Changing a minibinder against an NHR domain-containing protein

The target is an NHR domain-containing protein from Eupercaria, possibly just one domain of it.

Target sequence: HSCGRSCLGPLTFHCQVLGDKVSLSHGCRLATRMESTFKNGLVFSSRPVSLKEKIHLKVVRSAPNWHGALRVGFTSVHPAGRSLPLAPMAIPDLSEKPNHWAAAVHESYCTAGSELKFWVSSGGKMLLRVNYKDLEILQGVDVSKPLWAMIDIYGQTSSIFL

Starting binder sequence: GSEVKVSKEEIIEKLKEKAKNYPEMNDLKRELFLNLVGAIKLRTKGKEEISLSDIEDVLRDMSDEYAKARGYRDEKLERLFLKVAREAYGEVLQ

All structures and binding effects described here come from computation, not measurement.

1. The starting binder is the first baseline, and its Glu65 forms a salt bridge with target Lys39 and a hydrogen bond with target Asn40. What does shortening it with E65D do? Prediction: The change is harmless, and the baseline stays. Asp65 loses the hydrogen bond but keeps the salt bridge, which suggests that the charge matters more.

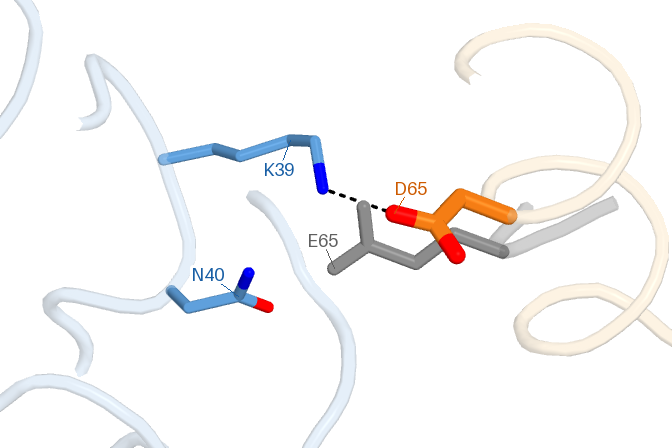
E65D beside target Lys39 and Asn40, with the old side chain gray, the new one orange and target residues blue. In every panel, a dashed line is a polar contact in that particular model; the discussion ignores those that don't recur across predictions.

2. In the binder's second helix, the backbone of Gly38 hydrogen-bonds to target Asn65. How does G38A fare? Prediction: Predicted binding is essentially unchanged, so glycine remains. Ala38 rests against target Trp66, perhaps offsetting the loss of that bond.

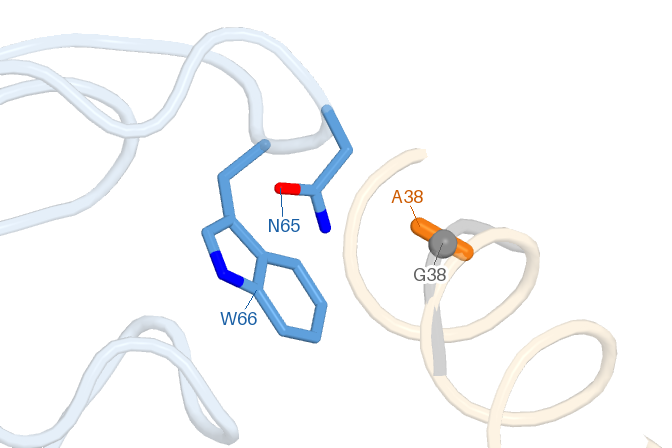
G38A with target Asn65 and Trp66.

3. Binder Asn35, in the same helix, lies against target Phe38, Trp66 and His67, and hydrogen-bonds to the target's Tyr154 and His67 backbone. What follows from N35L? Prediction: This design is expected to be a far weaker binder and is dropped. Leu35 touches the same three rings but makes neither hydrogen bond, so similar size apparently cannot replace the amide.

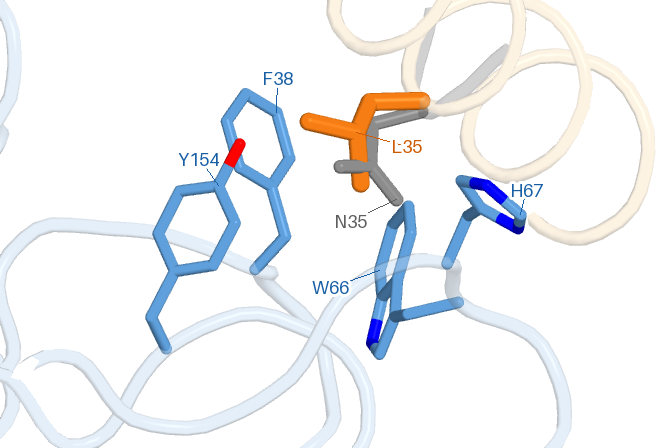
N35L among target Phe38, Trp66, His67 and Tyr154.

4. Tyr66, in the binder's third helix, leans on target Pro88 and Met89. Does removing its ring with Y66A matter? Prediction: The design is predicted to bind about as well, and the baseline stays. Ala66 only grazes target Pro88 and Asp93. New contacts elsewhere, including binder Ala69 against target Ala87, may compensate.

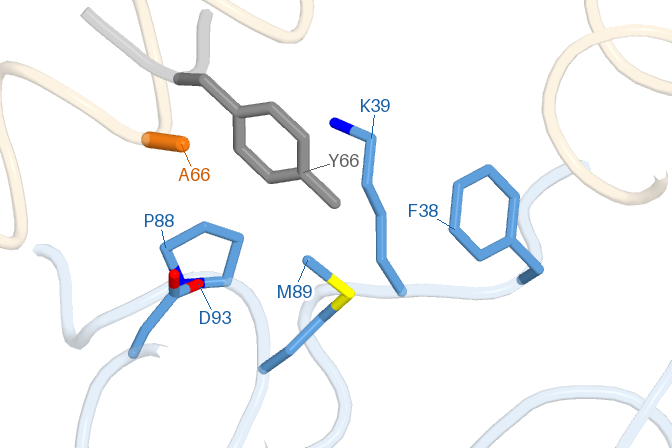
Y66A with target Phe38, Lys39, Pro88, Met89 and Asp93.

5. What if N35I puts a branched hydrocarbon where binder Asn35 bonds to target His67 and Tyr154? Prediction: Predicted binding is greatly reduced, and asparagine stays. The binder cannot be placed reliably on the target, so there are no contacts to interpret, though losing the amide is again a plausible cause.

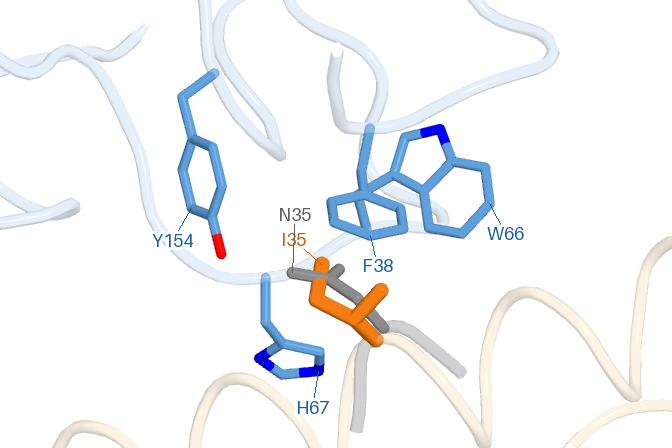
N35I with target Phe38, Trp66, His67 and Tyr154.

6. Binder Gly38 meets target Asn65 through its backbone alone. What comes of adding a large side chain with G38L? Prediction: The design is predicted to bind worse and is set aside. Leu38 reaches target Asn65 and Trp66, but binder Ala39 loses touch with Trp66, and binder Leu42 with target Ser36. The bulk may keep the helix from sitting close.

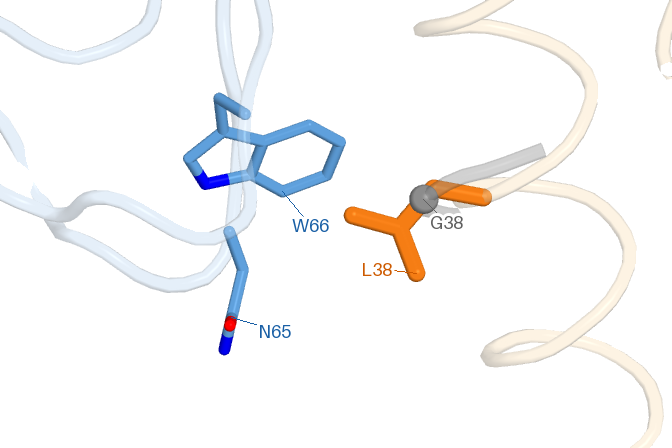
G38L beside target Asn65 and Trp66.

7. Glu31, in the binder's second helix, touches target His67, Gly68 and Tyr154. It forms a salt bridge with target Arg71 and also sits near the negatively charged target Glu107. How does the neutral E31N compare? Prediction: The change is predicted to be helpful, and this design becomes the baseline. Asn31 hydrogen-bonds to Tyr154 and the His67 backbone while still resting on Tyr154. These bonds, along with relief from charge repulsion, probably outweigh the lost salt bridge.

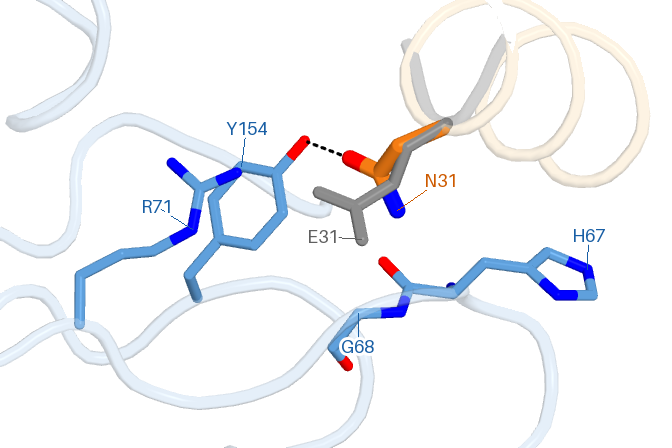
E31N among target His67, Gly68, Arg71 and Tyr154.

8. In the new baseline, binder Glu65 still pairs with target Lys39. What is the effect of E65L? Prediction: A much weaker binder is expected, so glutamate stays. Leu65 hardly reaches Lys39, and a hydrogen bond from binder Tyr66 to target Asp93 also disappears. Leaving the lysine without an acidic partner is a likely cost.

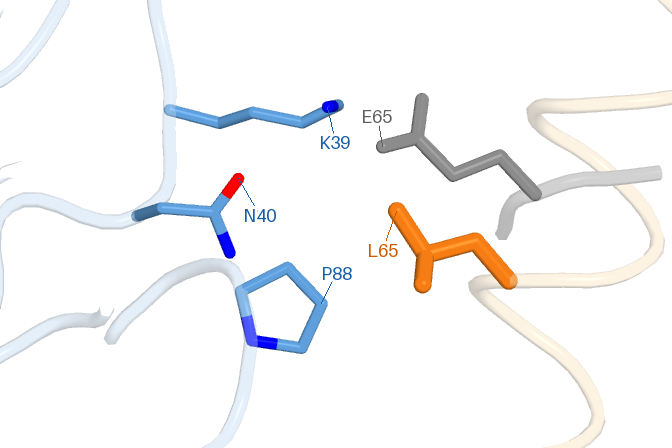
E65L with target Lys39, Asn40 and Pro88.

9. Ala39, in the binder's second helix, sits against target Trp66. What happens when A39W puts an aromatic side chain there? Prediction: The change is predicted to be harmful and is not kept. Trp39 contacts target Phe38 as well as Trp66, while binder Leu32 parts from target Met89. The large ring may disturb the fit further along the helix.

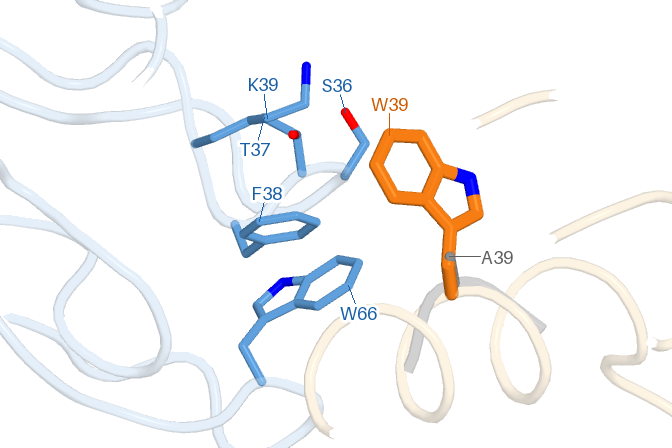
A39W with target Ser36, Thr37, Phe38, Lys39 and Trp66.

10. Arg70, in the binder's third helix, now only brushes target Asp93. Does R70Q make a difference? Prediction: Predicted binding is about the same, and the baseline holds. Gln70 settles against Asp93. The arginine's original salt bridge to that residue vanished with E31N, which may explain why its charge is dispensable.

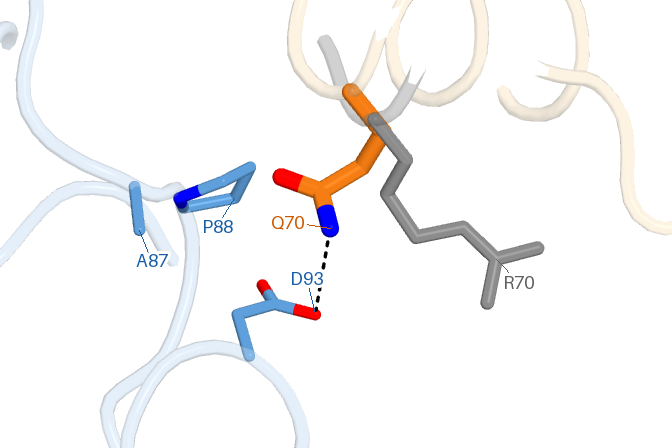
R70Q near target Ala87, Pro88 and Asp93.

11. Binder Lys45 lies in a loop and makes no lasting contact with the target. What does reversing its charge with K45E do? Prediction: The reversal is predicted to be harmless, though it is not carried forward. Glu45 finds no stable partner either, as expected for a position outside the interface.

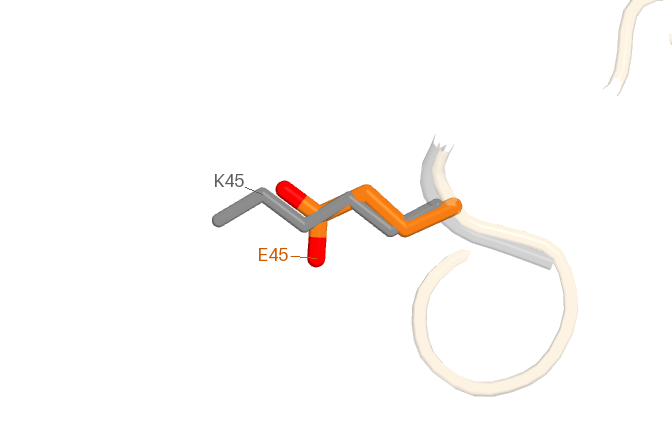
K45E, with no target residue near enough to draw.

12. Binder Asn35 offers a neutral amide to target Tyr154 and the backbone of target His67. How does the longer, charged side chain of N35E fare? Prediction: The design is predicted to bind far worse and is discarded. The binder shifts, and Glu35 instead hydrogen-bonds to target Thr37 and pairs with target Lys39, while binder Leu28, Leu32 and Leu34 each lose a contact. Polarity alone seems insufficient, perhaps because glutamate cannot donate a hydrogen bond as asparagine can.

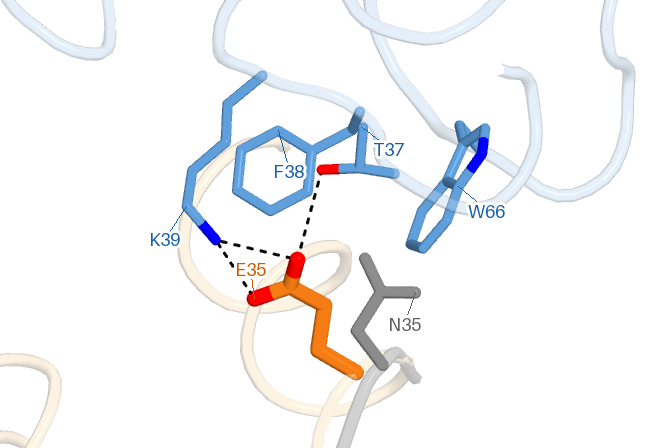
N35E with target Thr37, Phe38, Lys39 and Trp66, the old binder overlaid on the new pose.

13. What if G38T places a polar, branched side chain at binder Gly38, whose backbone bonds to target Asn65? Prediction: Predicted binding is reduced, and glycine stays. Thr38 hydrogen-bonds to the Asn65 backbone and touches target Trp66, yet binder Leu42 again loses target Ser36. With alanine tolerated and both leucine and threonine unfavorable, limited room is the likeliest explanation.

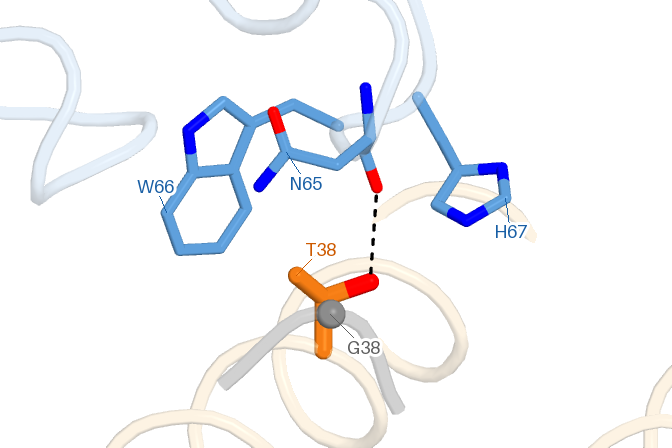
G38T beside target Asn65, Trp66 and His67.

14. Binder Ala69, one helical turn from Glu65, rests on target Pro88. What does A69E bring? Prediction: This design is expected to be a stronger binder and becomes the baseline, with Asn31 retained. Glu69 keeps the proline contact and adds a salt bridge to target Lys39 and a hydrogen bond to target Asn40. The gain probably comes from reaching polar partners that alanine cannot engage.

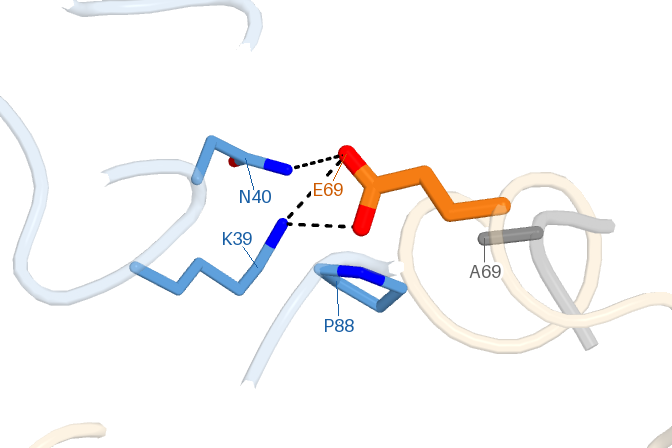
A69E with target Lys39, Asn40 and Pro88.

15. With binder Glu69 engaging target Lys39, Asn40 and Pro88, how does E69V compare? Prediction: It is predicted to bind worse, so Glu69 is kept. Val69 holds only the proline contact, supporting the idea that the carboxylate provides the advantage.

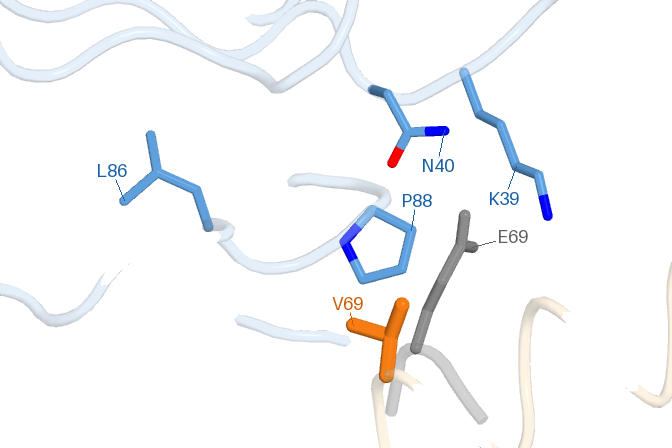
E69V with target Lys39, Asn40, Leu86 and Pro88.

16. Binder Glu65 retains its salt bridge to target Lys39. What is the result of E65V? Prediction: Predicted binding is roughly unchanged, and the baseline stands. Val65 scarcely touches Lys39. Binder Glu69 now also pairs with that lysine, which could explain the contrast with E65L, although valine and leucine are not compared on the same baseline.

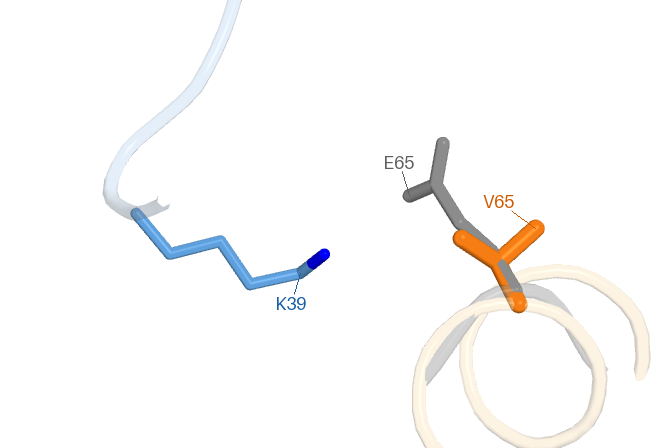
E65V beside target Lys39.

The best design overall carries E31N/A69E. It is predicted to bind far better than the starting binder, and its interface is modelled with confidence.

Final binder sequence: GSEVKVSKEEIIEKLKEKAKNYPEMNDLKRNLFLNLVGAIKLRTKGKEEISLSDIEDVLRDMSDEYAKERGYRDEKLERLFLKVAREAYGEVLQ

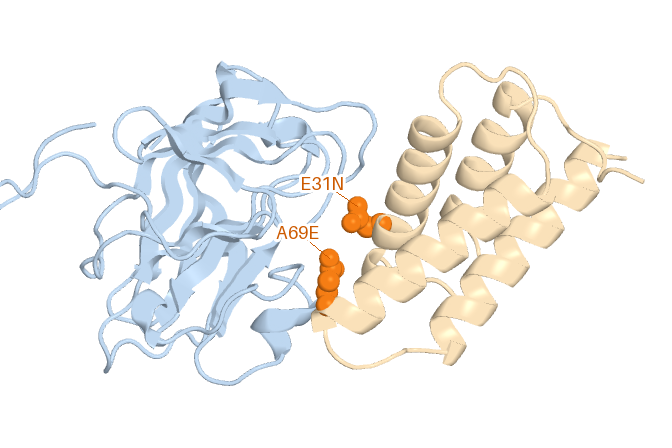
The final complex, with the target pale blue, the binder pale orange and the E31N/A69E side chains as orange spheres.

Against this target, the predictions favor neutral amides at binder positions 31 and 35, each hydrogen-bonding to the target's Tyr154 and His67 backbone. Asn35 looks especially demanding, since leucine, isoleucine and glutamate all sharply reduce predicted binding. Around these amides, binder leucines 28, 32, 34, 36 and 42 cover target Pro92, Phe38, His67 and Trp66, though none is varied here. Binder positions 38 and 39 do best when small, with glycine or alanine at 38 and alanine at 39.

On the binder's third helix, the predictions favor an acidic partner for target Lys39. Glu69 supplies one while also reaching target Asn40 and Pro88, and an acid at binder position 65 appears important when Glu69 is absent. Binder positions 45, 66 and 70 tolerate the one change tried at each. The changes to avoid are replacing Asn35, crowding target Trp66 with bulky side chains, and leaving target Lys39 without a negative charge nearby.